The target is a DUF3846 domain-containing protein from Streptomyces: MPTLLQNGYALRVEPTGGFRLLDWDADTCPQDALGADQVRSVDLTTQLIMWTDELAVPLGLPANAPARQLLHAYQANPTPVCGVAVFTGSTRAGALLGLTEDQALMLVDRYFNRHRDVPRPRR

The starting nanobody, numbered sequentially along its chain: DVQLVESGGGLVQAGGSLRLSCAASGFNVRFLRDYWGRQAPGKGREWVSDIMVGSGKIYYASSVKGRFTISRDNAKNTLYLQMNNLKPEDTALYYCVKMVLSGYLITPVWGQGTQVTVSS

In silico complex, binder last:
């Protein structure tokens, strides 16, 4: 099925550095995307949410340095991220929404482009 | 695997023009985002321009806006940079980067670069 660049994605970030573009539809939830029963969310902006396994720290899951690096764009002192991180969007009212392809790629680019000097839109 | 080869660099007088190309090889991948960066001797890497393959959105660094034009040949997945009104400060190694999707995995692929030297 061709995707016409609506909010049909999530970005899954592995502790090992893998960045995976997941399909996101009406039946997708953060639990399924993480493979976790209990999830924690962090609102990074009014349009961007990060999800993690709530039990990641008690289970001793590995640190996710790539995901933590992304948080530096949004938080002055980012908390450690453990295990897999999944990024989704949200509406202005806070309802869960997928990412557009462009939103996912801008996140991936922030990780890989350490010398980018052009300001990105903040909103 | 995807491999990138840049071409079109060289020596040019100030005010001149060059057209850079970045040819891609590889199978069973979807191209998501293409961009040009550059690195002058002794300086950090500078982002120049990018194009989002799906949406077609294009962005330029302020230092090149109005002088450089990015484009793609979608059939060949070849990326271009038309550089007009070149200045000595544009002297740099120009490299292309393509973000590709193989299965679900997003992977950046880097070219080795092509040298552009602008004499006064």
């Amino acid at each position: 099925m061709p995707t016409l660049l609506q909010n049909g994605y999530a970005l899954r970030v592995e502790p090992t550095g893998g960045f995976r573009l997941l399909d996101w539809d009406a039946d997708t939830c953060p639990q399924d995307a993480l493979g976790a029963d209990q999830v924690r969310s962090v609102d990074l902006t009014t349009q961007l949410i990060m999800w993690t396994d709530e039990l990641a720290v008690p289970l001793g899951l590995p640190a996710n340095a790539p995901a933590r690096q992304l948080l530096h764009a949004y938080q002055a002192n980012p908390t450690p991220v453990c295990g897999v991180a999944v990024f989704t969007g949200s509406t202005r009212a806070g309802a869960l929404l997928g990412l557009t392809e462009d939103q996912a790629l801008m996140l991936v680019d922030r990780y890989f482009n350490r010398h980018r000097d052009v300001p990105r839109p903040r909103r | 695997d995807v491999q990138l080869v840049e071409s079109g660099g060289g020596l040019v007088q100030a005010g001149g023009s060059l057209r850079l190309s970045c040819a891609a090889s590889g199978f069973n991948v979807r191209f998501l985002r293409d961009y040009w960066g550059r690195q002058a001797p002794g300086k950090g890497r500078e982002w120049v321009s990018d194009i989002m393959v799906g949406s077609g959105k294009i962005y330029y660094a302020s230092s090149v806006k109005g002088r450089f034009t990015i484009s793609r040949d979608n059939a060949k997945n070849t990326l271009y940079l038309q550089m007009n009104n070149l200045k000595p400060e544009d002297t740099a190694l120009y490299y292309c980067v393509k973000m590709v999707l193989s299965g679900y995995l997003i992977t950046p692929v880097w070219g080795q670069g092509t040298q552009v030297t602008v004499s006064s």

Nothing here is measured in a lab: the structures are computed, and each effect is a model's judgment of the interface.

What does L105F, in the binder's CDR3 loop, do?

Prediction: Computed binding goes down. The binder's Leu105 rests against target Gly18 and Arg20, but with phenylalanine the model cannot place the binder reliably. The ring may fit this spot poorly.

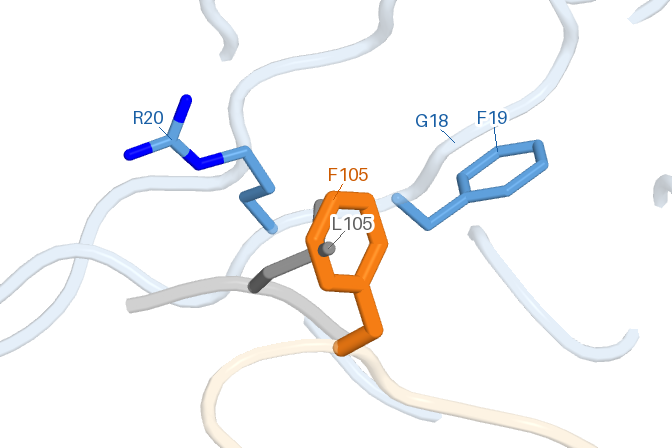
L105F beside target Gly18, Phe19 and Arg20, with the old side chain gray, the new one orange and target residues blue. The close-ups each come from a single predicted structure, whose polar contacts are dashed; only those that persist from model to model count as bonds in the text.

How does M99N, also in CDR3, fare?

Prediction: It scores far below the starting design. Binder Met99 lies against target Val108 and Phe112, and the variant has no trustworthy pose. A short, polar asparagine is probably a poor partner for that greasy patch.

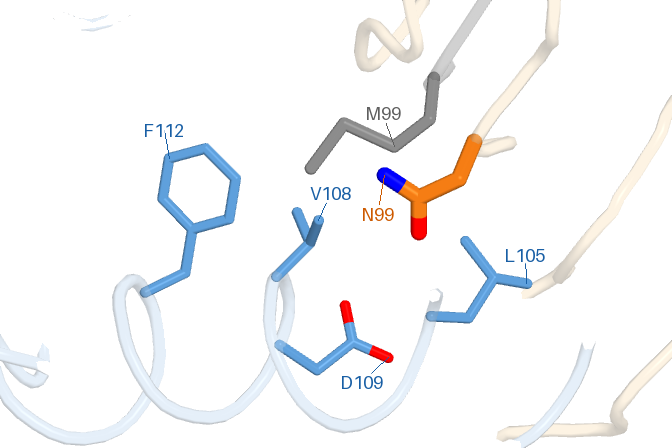
M99N with target Val108, Asp109 and Phe112.

What about M52I, in CDR2?

Prediction: This swap is predicted to weaken binding. Binder Met52 touches target Asp102. Isoleucine is shorter and stiffer, which may matter, but its complex is too uncertain to interpret.

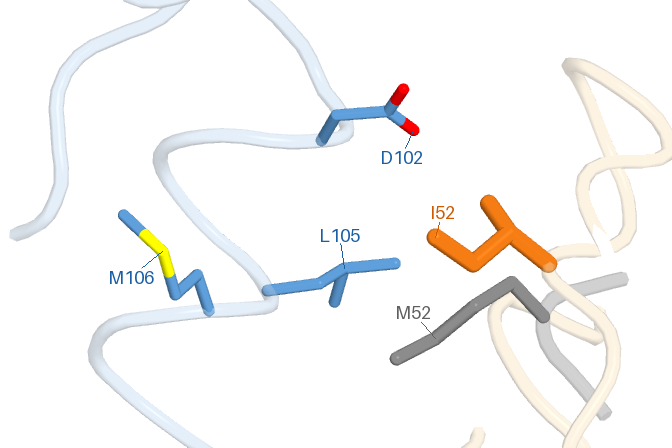
M52I with target Asp102, Leu105 and Met106.

What happens with G54W, further along CDR2?

Prediction: The design is less likely to bind, by the model. Binder Gly54 only grazes target Glu101. Tryptophan may be too bulky here, though no dependable pose is available to check.

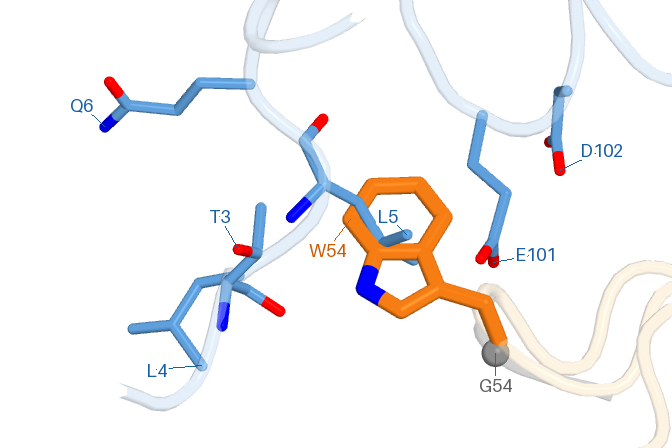
G54W laid onto the earlier design's pose, near target Leu4, Glu101 and Asp102.

How does the CDR3 swap Y104D compare?

Prediction: It is predicted to bind far better and becomes the best design so far. Binder Tyr104 makes a backbone-to-backbone hydrogen bond with target Leu21. Aspartate keeps that bond, settles against target Arg20 and forms a salt bridge with it. Giving that positive charge a negative partner likely explains the gain.

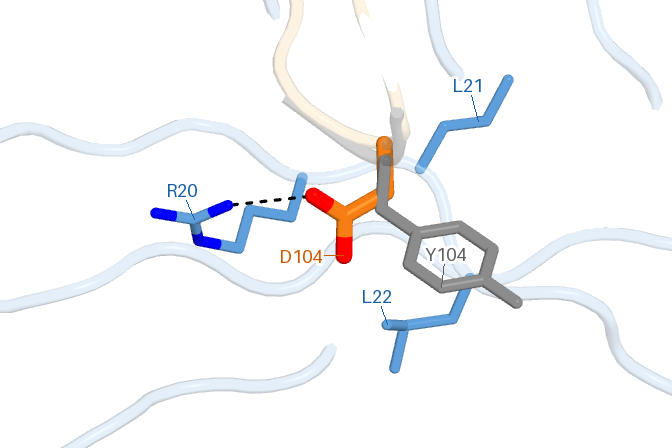
Y104D with target Arg20, Leu21 and Leu22.

With Asp104 in the binder, what does S55R do in CDR2?

Prediction: Computed binding drops sharply. Binder Ser55 hydrogen-bonds to target Asp102, whereas arginine merely brushes target Leu4. The binder shifts, gaining contacts with target Arg116 but parting its Met52 from target Met106. Although arginine could pair with an acid, the short serine seems better placed to do so.

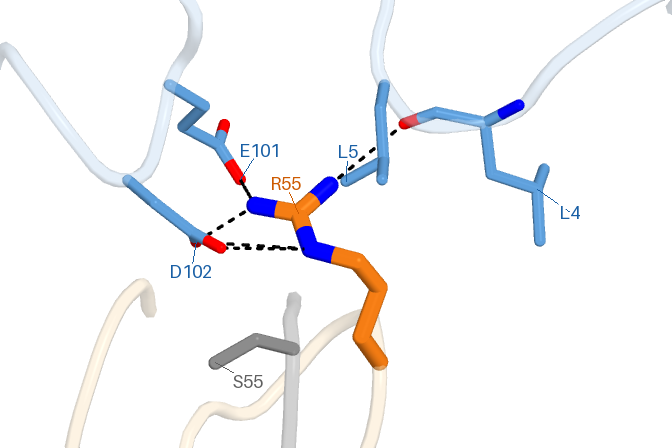
S55R with target Leu4, Glu101 and Asp102.

What comes of R33K, in CDR1?

Prediction: It scores above the best design so far and is carried forward. Like arginine, lysine presses against target Asp109, forms a salt bridge with it and sits near the similarly charged target Arg116. Binder Trp47 and Tyr59 pick up target Asp117 and Arg116, respectively, while binder Met52 and Met99 let go of target Asp102 and Val108. These trades do not clearly explain the gain.

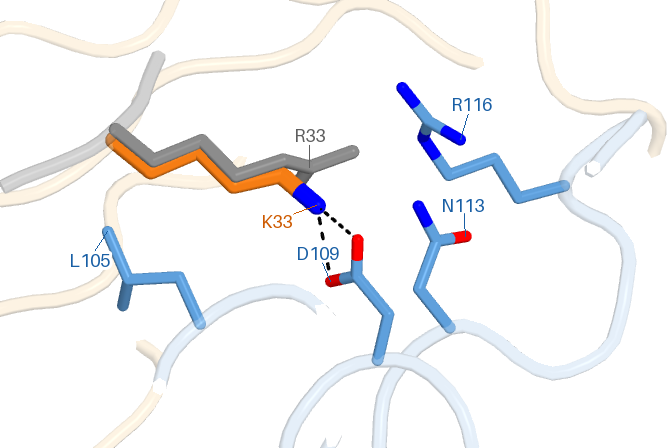
R33K with target Asp109, Asn113 and Arg116.

And L32R, next door in CDR1?

Prediction: The variant is predicted to bind worse. Binder Leu32 gives up its nonpolar contact with target Leu105, and the new arginine bridges to target Glu101. The pose moves, breaking the salt bridges from binder Arg30 to target Glu101 and binder Asp50 to target Arg116, along with binder Ser55's hydrogen bond. The new pairing apparently costs more than it returns.

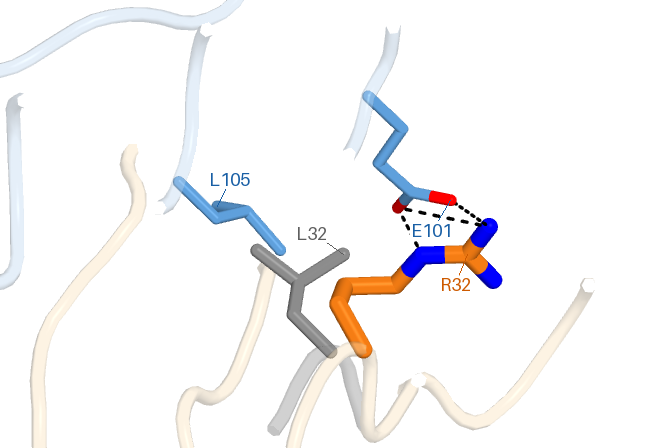
L32R with target Glu101 and Leu105.

Where does G54H, in CDR2, land?

Prediction: It scores about level with the best design so far, so glycine stays. Histidine turns a glancing touch on target Glu101 into packing and a hydrogen bond. Binder Ile106 meanwhile loses its packing against target Phe19, which may offset any benefit.

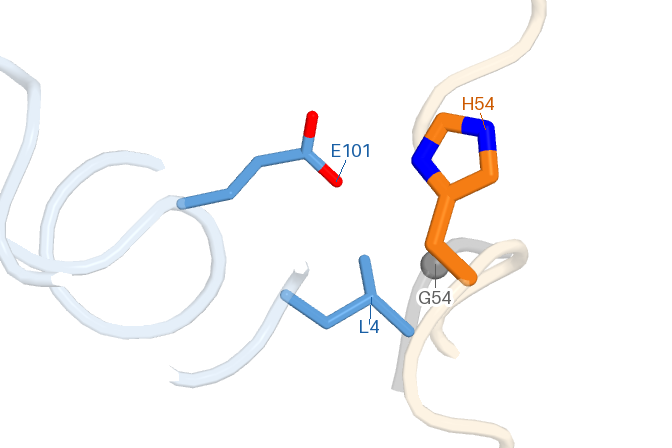
G54H with target Leu4 and Glu101.

What does G54K do at the same position?

Prediction: Computed binding is essentially unchanged, and the swap is not kept. Lysine lies along target Leu5 and Glu101, where glycine makes little contact, and binder Met52 regains target Asp102. The added contacts bring no evident advantage.

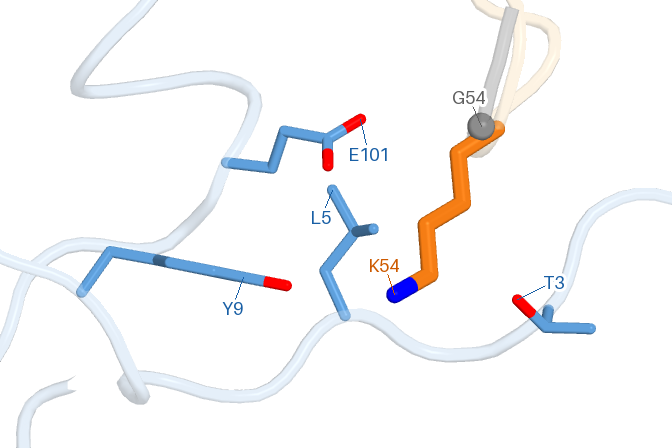
G54K with target Leu5, Tyr9 and Glu101.

How about L105D, in CDR3?

Prediction: This step makes binding less likely, by the model. The binder trades leucine's packing against target Gly18 and Arg20 for a salt bridge to Arg20, and its Ile106 loses packing against target Phe19. Binder Asp104 already pairs with that arginine, so another acid may be worth less than leucine's fit.

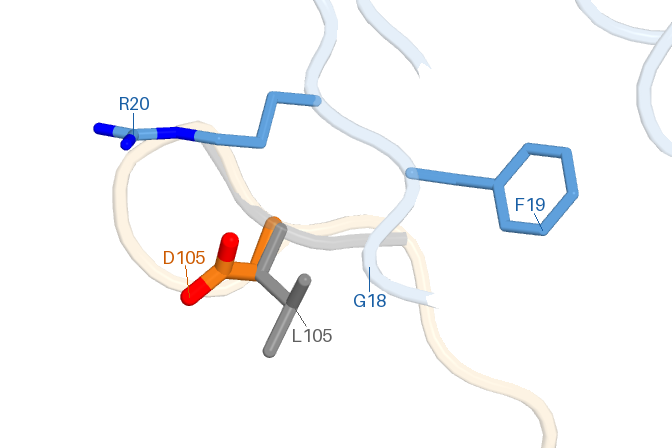
L105D with target Gly18, Phe19 and Arg20.

What is the effect of G54R, in CDR2?

Prediction: Computed binding holds about steady, and glycine is retained. Arginine reaches much further, touching target Met1 and Leu4, hydrogen-bonding to the backbone of target Pro2 and forming a salt bridge with target Glu101. Chain ends are often flexible, so contacts near the target's N-terminus may count for little.

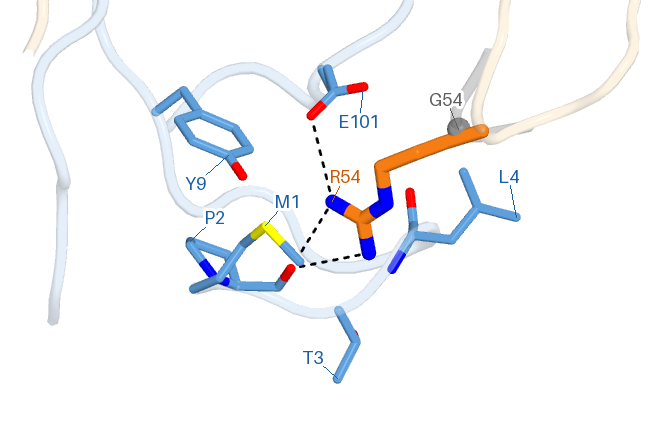
G54R with target Met1, Pro2, Leu4 and Glu101.

What follows from L101Y, in CDR3?

Prediction: It is predicted to bind far worse. Binder Leu101 nestles against target Leu21. Tyrosine keeps that contact and hydrogen-bonds to the same residue's backbone, but binder Asp104 loses its own backbone bond there, and binder Trp47 leaves target Asp117. The larger ring plausibly disturbs the pairing between the two backbones.

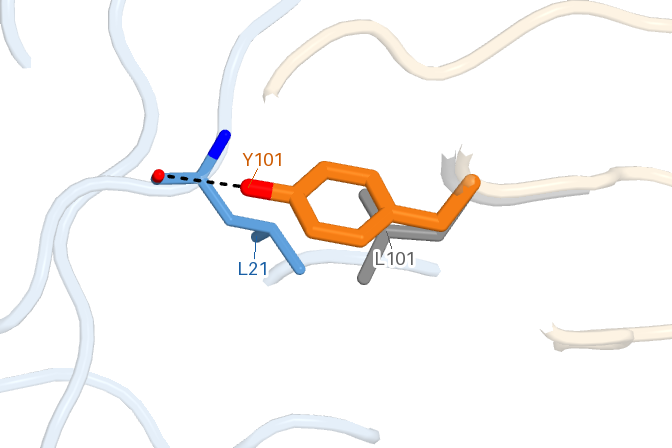
L101Y with target Leu21.

How does M99Y, in CDR3, turn out?

Prediction: Computed binding goes up, making this the best design so far. Going into this step, binder Met99 contacts only target Phe112. Tyrosine spans target Val108, Asp109 and Phe112 and hydrogen-bonds to Asp109, while binder Arg45 and Met52 gain packing against target His115 and Asp102. A ring tipped with a hydroxyl seems well suited to a greasy patch with an acidic edge.

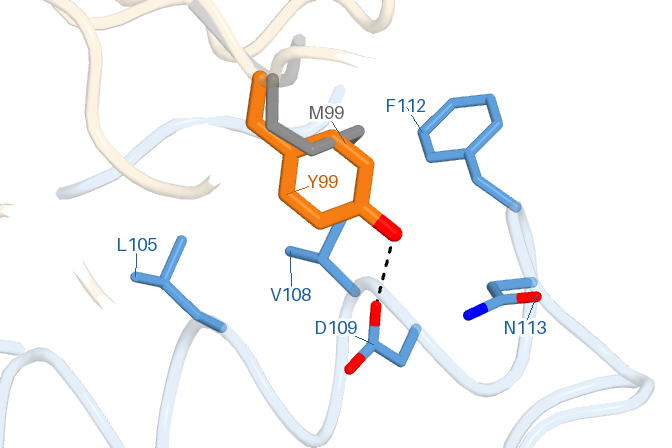
M99Y with target Val108, Asp109 and Phe112.

With Tyr99 in the binder, what does I106F do in CDR3?

Prediction: It scores below the best design so far. Binder Ile106 sits against target Leu21 and Val108 and shares a backbone hydrogen bond with target Phe19. Phenylalanine keeps the bond and Val108, but exchanges Leu21 for packing against target Phe19 and Phe112. Binder Met52 also loses target Asp102 and Met106, suggesting that the ring's bulk is felt across the interface.

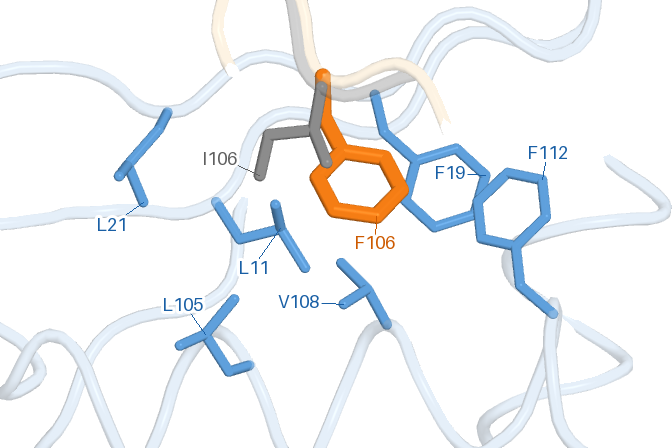
I106F with target Phe19, Leu21, Val108 and Phe112.

What happens with Y99H, in the same loop?

Prediction: The design is much less likely to bind, by the model. Histidine still touches target Phe112, but lacks tyrosine's packing against target Val108 and Asp109 and its hydrogen bond. The smaller, more polar ring probably cannot cover the patch.

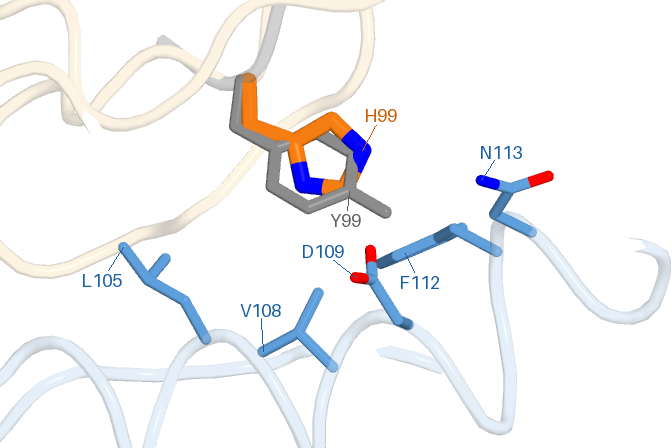
Y99H with target Val108, Asp109 and Phe112.

And the CDR3 swap I106M?

Prediction: It is predicted to weaken binding. Methionine preserves isoleucine's backbone bond to target Phe19 and its packing against target Leu21 and Val108, and adds target Leu105. The contacts do not explain the loss, though holding a more flexible side chain still may carry a cost.

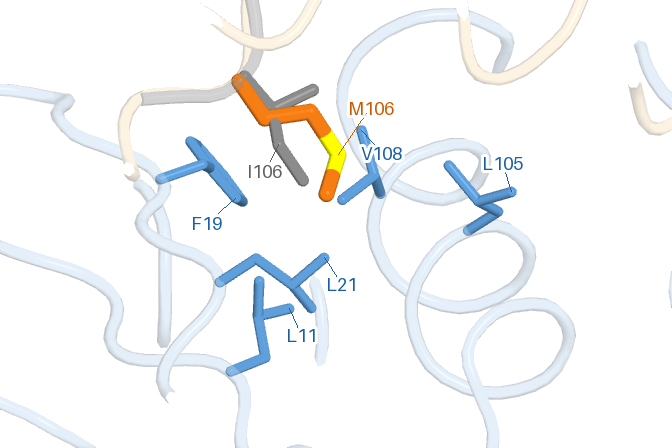
I106M with target Phe19, Leu21, Leu105 and Val108.

The best design overall carries R33K, M99Y and Y104D. Its interface is modelled with confidence, and it is predicted to bind far better than the start.

Its sequence: DVQLVESGGGLVQAGGSLRLSCAASGFNVRFLKDYWGRQAPGKGREWVSDIMVGSGKIYYASSVKGRFTISRDNAKNTLYLQMNNLKPEDTALYYCVKYVLSGDLITPVWGQGTQVTVSS

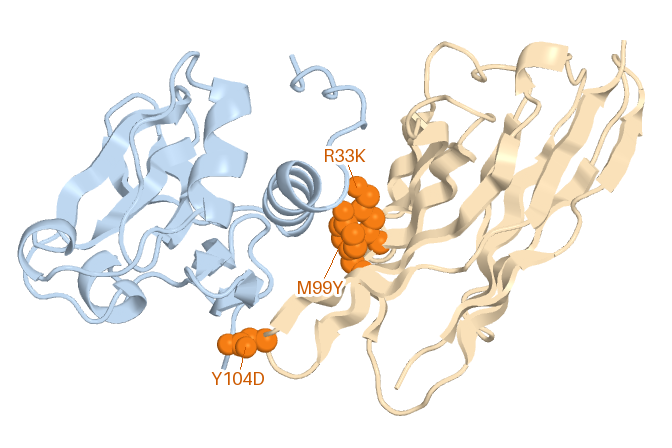
The whole final complex, with the target pale blue, the binder pale orange and the R33K, M99Y and Y104D side chains as orange spheres.

For this target, the predictions favor a CDR3 that pairs with the backbone of target Phe19 and Leu21, through binder positions 106 and 104. Aspartate at 104 complements target Arg20. Around it, binder Leu101, Leu105 and Ile106 supply branched, nonpolar side chains that outrank every replacement tried, including an aromatic ring at each.

Along the target's helix, the predictions favor tyrosine at binder position 99, covering target Val108 and Phe112 while bonding to Asp109, and lysine over arginine at binder position 33, facing the same acid. Binder Leu32 and Met52 provide packing, and the small binder Ser55 bonds to target Asp102.

The swaps to avoid, by the model, are smaller polar residues at binder position 99, arginine at 32 or 55, and isoleucine at 52. Position 54 tolerates histidine, lysine and arginine without benefit, while tryptophan fares worse in the starting design. Be wary of any new salt bridge or hydrogen bond that displaces existing packing or backbone pairing.